# Substitutions in a minibinder against a Flavobacteriaceae sensor of ECF-type sigma factor

The starting design is a 75-residue minibinder that lays two helices against a largely helical site on its target, a sensor of ECF-type sigma factor from Flavobacteriaceae. All structures and effects on binding described here are computed, not measured.

Target sequence: MKKITIILFVILTSWSTFSQDSDKREKIKSLKVAFITERLALTQTEAQKFWPIYNAYETEKDTQRKLGYEKRNQISEDITEAQARVMLNDLIKFERNRENLRIDFIENLLKQNVLPAKKILQLKTAEDEFNRKMLHEYRKRHGDKQEKP

Starting design: DMSEEFMEFLYSLYRLDAMMAHVRLAIRILKRMDTDDEEEKREAIRFLRRMLRTFKRMKRRNYRIMDKMEERMSQ

Computed backbone of the complex, before any changes:
């Protein structure tokens, strides 16, 4: 009894570390803001207009990703052919909307004259550079300590 | 947009690291505890070490996925 209670207590205390995931996301988001602001040489005015719009776009992408997982998790092996056709049409429409999020974001930046077009063209490359930097930093910090051949 | 997939995978790597760190901490706490039943204590530590071995296998699989991603980016 004492050991089972101790193990459960230790495991329950360990669950609080799942909340540290949000702290890591916030830290990486801050690094992204700094990196992209510098890489695109955003002025103060440009950054003040750009970042709220970019962050809203990123939030919408995350929302749609989670909804996509929920839709896939609801598929039952017992559905009829007619039900499967309806679900496929819904999925196609949903995936089209997700693909259009980037296009709509770029059009919004253009319509509101948020950034010069040259900086908008550079945004994709800056994002890719940041992502590669974050993966390399993770591997550099964790590769030797956690994985041995 | 592979950028989103990349970042979610990166976050999953950090989550697994955090879980492993907490299992290691739990083992350290158990090792320092005084108890009337040392066999039950050893059994609890063996269970936690088994969890840790499972997490280590998951981490190695995640590194192989990461290697494939880096190859695609450089090609």
């Amino acid at each position: 009894m004492k050991k089972i209670t101790i193990i459960l207590f230790v495991i329950l205390t360990s669950w609080s570390t799942f909340s540290q995931d949000s702290d890591k996301r916030e830290k990486i988001k801050s690094l992204k803001v700094a990196f992209i602001t510098e890489r695109l040489a955003l002025t103060q005015t440009e950054a003040q207009k750009f970042w709220p719009i970019y962050n809203a776009y990123e939030t919408e992408k995350d929302t749609q990703r989670k909804l996509g997982y929920e839709k896939r998790n609801q598929i039952s092996e017992d559905i009829t052919e007619a039900q499967a056709r309806v679900m496929l049409n819904d999925l196609i429409k949903f995936e089209r909307n997700r693909e259009n999020l980037r296009i709509d974001f770029i059009e919004n930046l253009l319509k509101q004259n948020v950034l010069p077009a040259k900086k908008i063209l550079q945004l994709k490359t800056a994002e890719d550079e940041f992502n590669r930097k974050m993966l390399h930093e993770y591997r550099k910090r964790h590769g030797d300590k956690q994985e041995k051949p | 947009d592979m950028s989103e997939e990349f970042m979610e995978f990166l976050y999953s790597l950090y989550r697994l690291d955090a879980m492993m760190a907490h299992v290691r901490l739990a083992i350290r706490i158990l090792k320092r505890m005084d108890t009337d039943d040392e066999e039950e204590k050893r059994e609890a530590i063996r269970f936690l070490r088994r969890m840790l071995r499972t997490f280590k296998r998951m981490k190695r699989r995640n590194y192989r996925i990461m290697d494939k991603m880096e190859e695609r980016m450089s090609q």

Helix 1 of the binder supplies most of the interface. Its Phe6, Leu10, Leu13, Tyr14 and Asp17 line the target helix bearing Asn131, Met134, Leu135 and Tyr138. Binder Tyr11 rests on target Arg25 and Ile28, while binder Glu8 forms salt bridges with target Arg25 and Arg65. Helix 2 adds Tyr63, Met66, Asp67 and Glu70 around target Leu135, Tyr138 and Arg139.

Each variant is made from and compared with the current lead, initially this design. Below, residues belong to the binder unless labelled as the target's.

## 1. Y11W, D36E

Tyr11 lies against target Arg25 and Ile28; loop residue Asp36 has no stable contact. Predicted binding is essentially unchanged. Trp11 keeps target Arg25 and exchanges target Ile28 for Lys24, suggesting that a larger ring also fits along these long side chains.

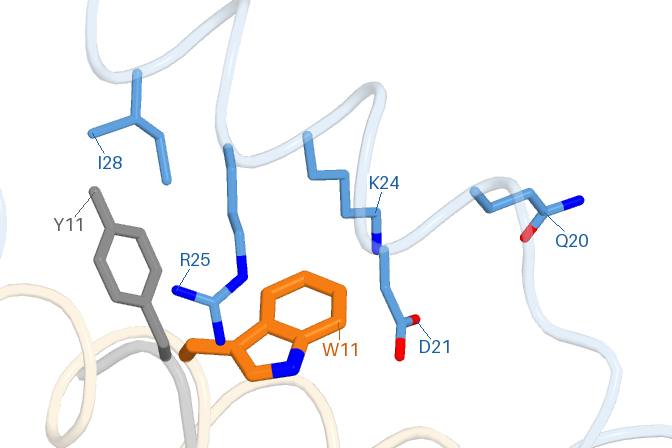
Y11W near target Lys24, Arg25 and Ile28, with the old side chain gray, the new one orange and target residues blue. Dashes in these pictures mark polar contacts in a single prediction; the description keeps to bonds found in a majority of the models.

## 2. M20L, E39Q, R42D

None of the three original residues touches the target consistently. The variant matches the current lead in predicted binding. The replacements also stay clear, which probably explains why even a charge reversal is tolerated.

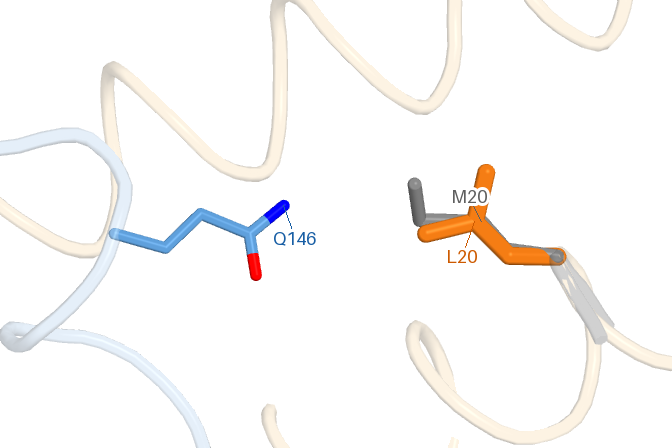
M20L with target Gln146.

## 3. Y14E, D17Q, E39Q, K41E

Tyr14 contacts target Lys24 and Tyr138, and Asp17 hydrogen-bonds to the latter; Glu39 and Lys41 are free. Predicted binding stays about level. In a shifted pose, Glu14 pairs with target Arg141 and Gln17 retains the hydrogen bond. New polar contacts may offset losses such as Glu4's salt bridge.

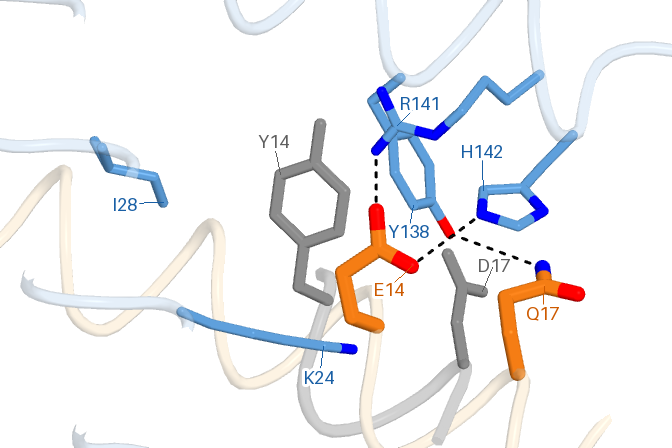
Y14E and D17Q near target Tyr138, Arg141 and His142.

## 4. E4S, K68E

Glu4 forms a salt bridge with target Arg65 but sits near target Asp62; Lys68 has no partner. There is little change in predicted binding. Ser4 only grazes target Lys61 and Arg65, so removing an attraction and a repulsion together may balance out.

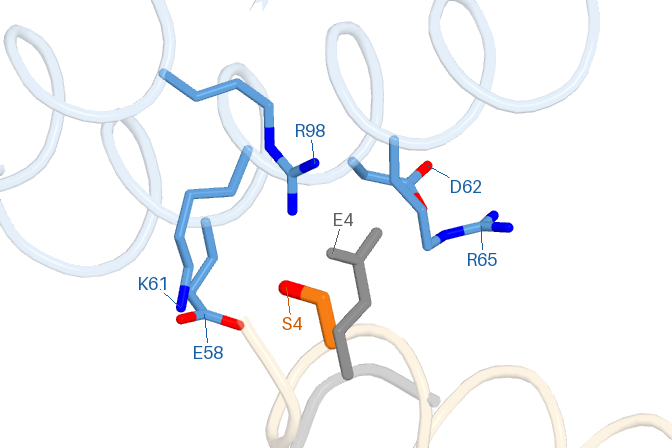
E4S near target Lys61, Asp62 and Arg65.

## 5. L13R, E38D

Leu13 rests on target Tyr138, while Glu38 is outside the interface. Predicted binding is weaker. Arg13 still contacts that ring and adds a hydrogen bond, so the contacts do not explain the decline.

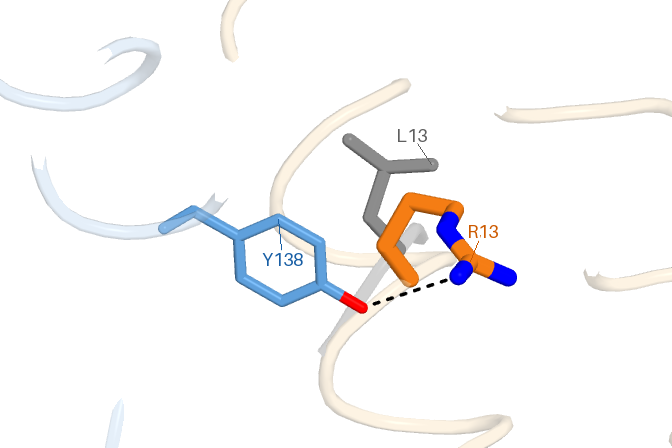
L13R beside target Tyr138.

## 6. H22K, M33W

His22 touches target Ser14, and loop residue Met33 makes no lasting contact. The pair leaves predicted binding much as it was. Lys22 hydrogen-bonds to target Thr17 and the backbone of target Leu12, and Trp33 meets target Ile7. These peripheral contacts appear to add little.

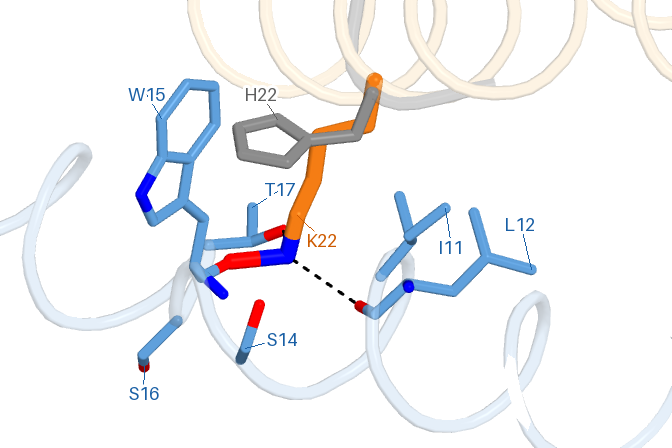
H22K near target Leu12, Ser14 and Thr17.

## 7. M7T, Y14F, E39D, E40Q

Met7 brushes target Ile28 and Asn131, Tyr14 contacts target Lys24 and Tyr138, Glu40 touches target Lys3, and Glu39 is free. Together the substitutions weaken predicted binding. Phe14 keeps its packing and adds target Ile28, while Gln40 moves to target Met1 and Ile4. Thr7 has no stable contact and Glu4 loses target Arg65; either could contribute, but no substitution is isolated.

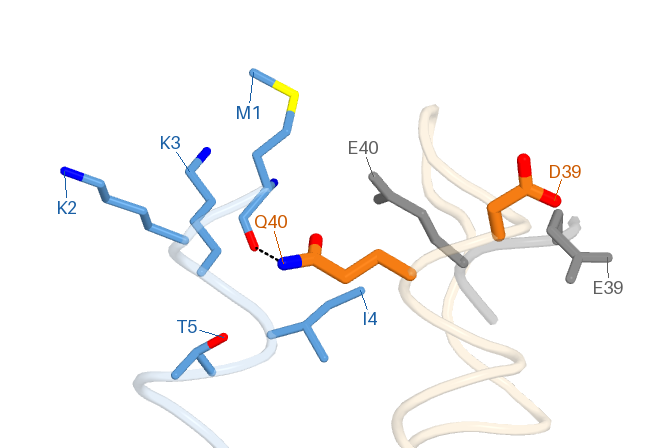
E40Q and E39D with target Met1, Lys3 and Ile4.

## 8. E8G, L13V, E39D

Glu8 bridges target Arg25 and Arg65, Leu13 lies on target Tyr138, and Glu39 has no partner. Predicted binding is much weaker, and the binder cannot be placed reliably. Glycine removes the charged side chain, and both glycine and valine favor helices less than the residues they replace, so helix 1 may be destabilized.

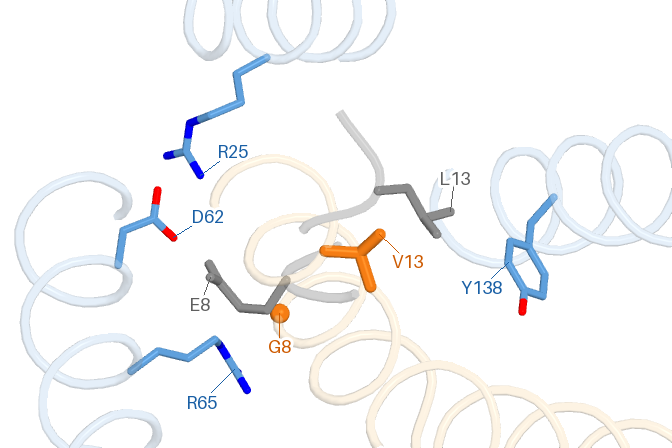
E8G and L13V with target Arg25, Arg65 and Tyr138.

## 9. F6M, E8Q, L10M

Phe6 contacts target Asn131 and Leu135, Glu8 the two target arginines, and Leu10 target Met134 and Tyr138. Predicted binding holds steady. Both methionines retain hydrophobic packing, and Gln8 hydrogen-bonds to target Arg65. Flexible nonpolar chains seem adequate at positions 6 and 10, and the charge at 8 appears dispensable in this combination.

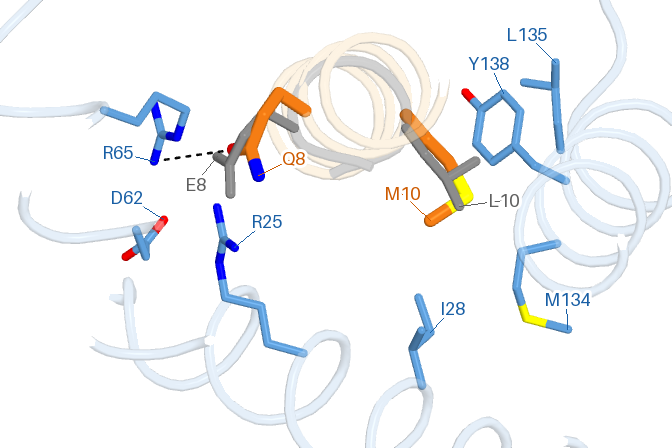
L10M and E8Q with target Arg65, Met134, Leu135 and Tyr138.

## 10. E8W, Y14D, T35D, K59Y

Glu8 pairs with target Arg25 and Arg65, and Tyr14 spans target Lys24 and Tyr138. Thr35 skims target Lys3, as Lys59 does target Tyr138 and His142. The result is weaker predicted binding. Trp8 contacts both arginines without salt bridges, Asp14 loses target Lys24, and Met66 loses some packing. These losses plausibly outweigh Tyr59's new hydrogen bond to target Tyr138.

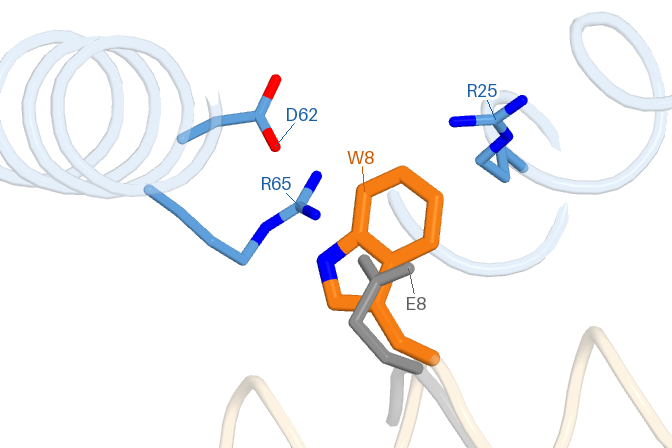
E8W near target Arg25, Asp62 and Arg65.

## 11. L10A, M20L, K41D

Leu10 sits against target Met134 and Tyr138; Met20 and Lys41 lack stable contacts. Predicted binding weakens sharply, and no dependable pose emerges. M20L and an acidic residue at 41 are tolerated in variants 2 and 3, so the likeliest cause is that alanine is too short to cover this hydrophobic patch.

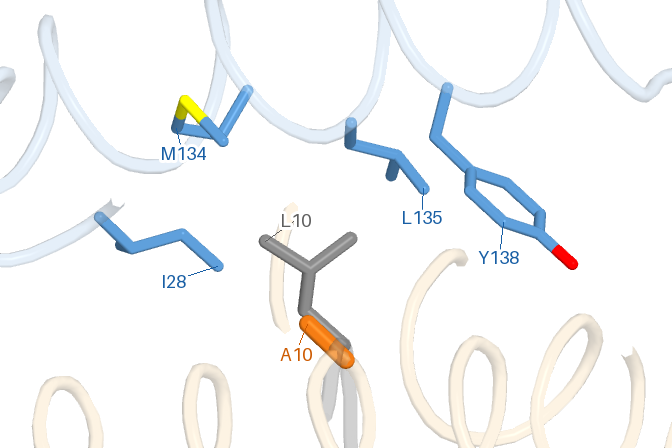
L10A with target Met134, Leu135 and Tyr138.

## 12. Y11Q, D36N, E40R, M66Q

Tyr11 contacts target Arg25 and Ile28, Glu40 target Lys3, and Met66 target Leu135, Tyr138 and Arg139; Asp36 is free. This variant is predicted to bind more weakly. Gln11 keeps only target Arg25, Arg40 moves to target Met1, Gln66 disengages, and two salt bridges from helix 1 disappear. Polar amides probably serve the two packing positions poorly, although their effects cannot be separated.

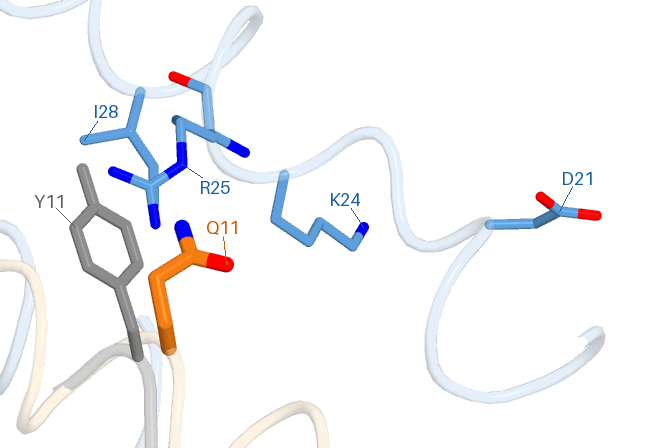
Y11Q near target Arg25 and Ile28.

## 13. Y11F, H22K

Tyr11 rests on target Arg25 and Ile28, and His22 on target Ser14. Predicted binding is stronger, and the variant becomes the current lead. Phe11 adds target Lys24, while Lys22 hydrogen-bonds to the backbone of target Ser14 and reaches target Trp15. Broader packing may help, though similar additions bring no gain in variant 6 and neither substitution is tested alone.

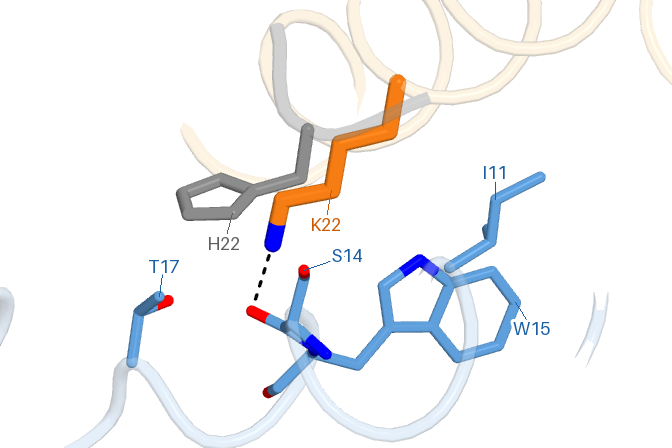
H22K near target Ser14 and Trp15.

## 14. F9L, K22H, E70Q

Phe9 has no stable contact and Lys22 engages target Ser14 and Trp15. Glu70 touches target Leu135 and pairs with target Arg139. Predicted binding strengthens, and all three substitutions carry forward. Leu9 stays off the target, His22 only brushes target Ser14, and Gln70 lies against target Arg132. These contacts do not explain the gain, although a new salt bridge from Glu4 to target Arg98 may contribute.

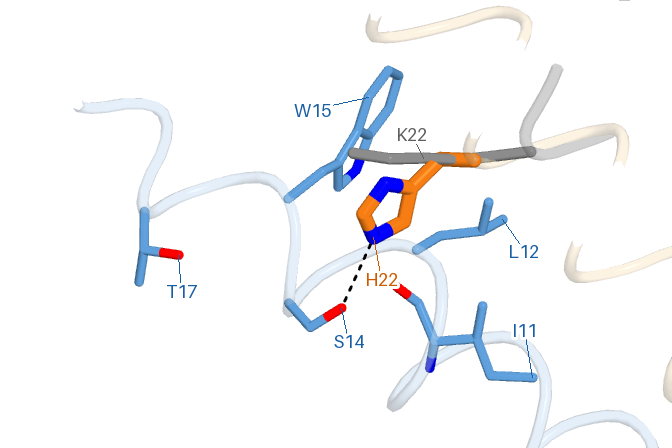
K22H with target Ile11, Ser14 and Trp15.

## 15. E4R, M7R, R15S

Glu4 pairs with target Arg65 and Arg98, Met7 touches target Asn131, and Arg15 pairs with target Asp21. Predicted binding is far weaker, with no trustworthy placement of the binder. Plausibly, the new arginines are repelled by the basic target surface, while Ser15 gives up a salt bridge.

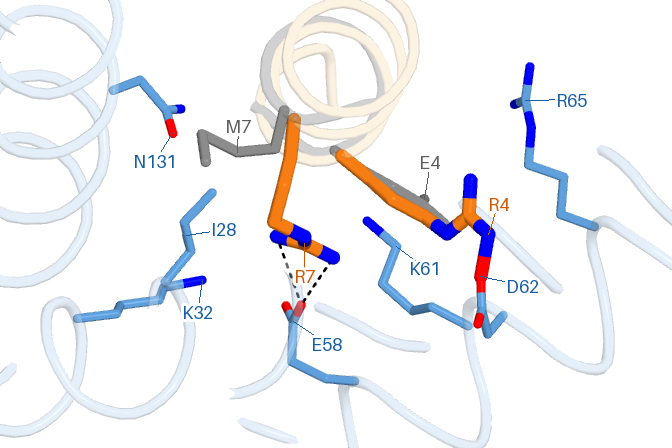
E4R and M7R with target Lys32, Lys61, Arg65 and Asn131.

## 16. E4S, F11Y, Y63L, Q70E

Glu4 contacts target Lys61, Arg65 and Arg98, and Phe11 target Arg25 and Ile28. Tyr63 lies across target Leu135, Tyr138, Arg139 and Asp144, and Gln70 against target Arg132. Stronger predicted binding makes this the current lead. Ser4 hydrogen-bonds to target Lys61, Tyr11 keeps the same partners, and Leu63 makes only slight contact. Glu70 gains a salt bridge to target Arg132, and both it and Met73 form backbone hydrogen bonds to that residue. Better anchoring of the binder's C-terminal end may explain the gain, but no substitution can be credited alone.

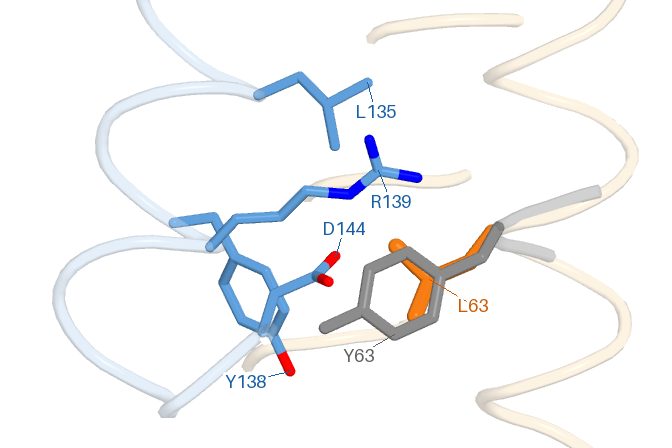
Y63L near target Leu135, Tyr138 and Arg139.

## The final design

Variant 16 is the best overall, with predicted binding far stronger than the start's. Because positions 11, 22 and 70 revert, it differs only by E4S, F9L and Y63L. Its confidently modelled interface also includes packing on the target's N-terminal helix, where binder Met19, Val23, Met51 and Phe55 meet target Trp15.

Final sequence: DMSSEFMELLYSLYRLDAMMAHVRLAIRILKRMDTDDEEEKREAIRFLRRMLRTFKRMKRRNLRIMDKMEERMSQ

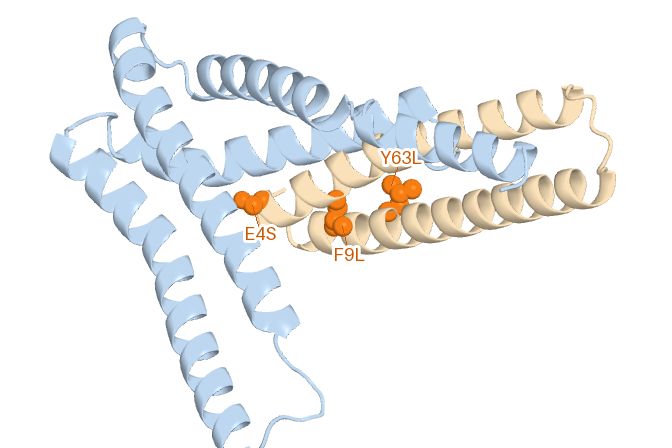
The final complex, with the target pale blue, the binder pale orange and side chains that differ from the start as orange spheres.

## What the target wants from a binder

The predictions favor hydrophobic coverage of target Met134, Leu135 and Tyr138. That means phenylalanine or methionine at binder position 6, leucine or methionine at 10, and probably leucine at 13 and methionine at 66. Position 11 suits an aromatic ring beside target Arg25, and position 8 a glutamate or glutamine that reaches target Arg65. Aspartate or glutamine at 17 supplies a hydrogen bond to target Tyr138. The best combination also has serine at 4, leucine at 9 and 63, and glutamate at 70 facing target Arg132.

Since substitutions come in groups, what to avoid is inferred. The predictions disfavor alanine at 10, glycine or tryptophan at 8, arginine or valine at 13, glutamines at 11 and 66, and arginines at 4 and 7, where helix 1 approaches the target's basic residues.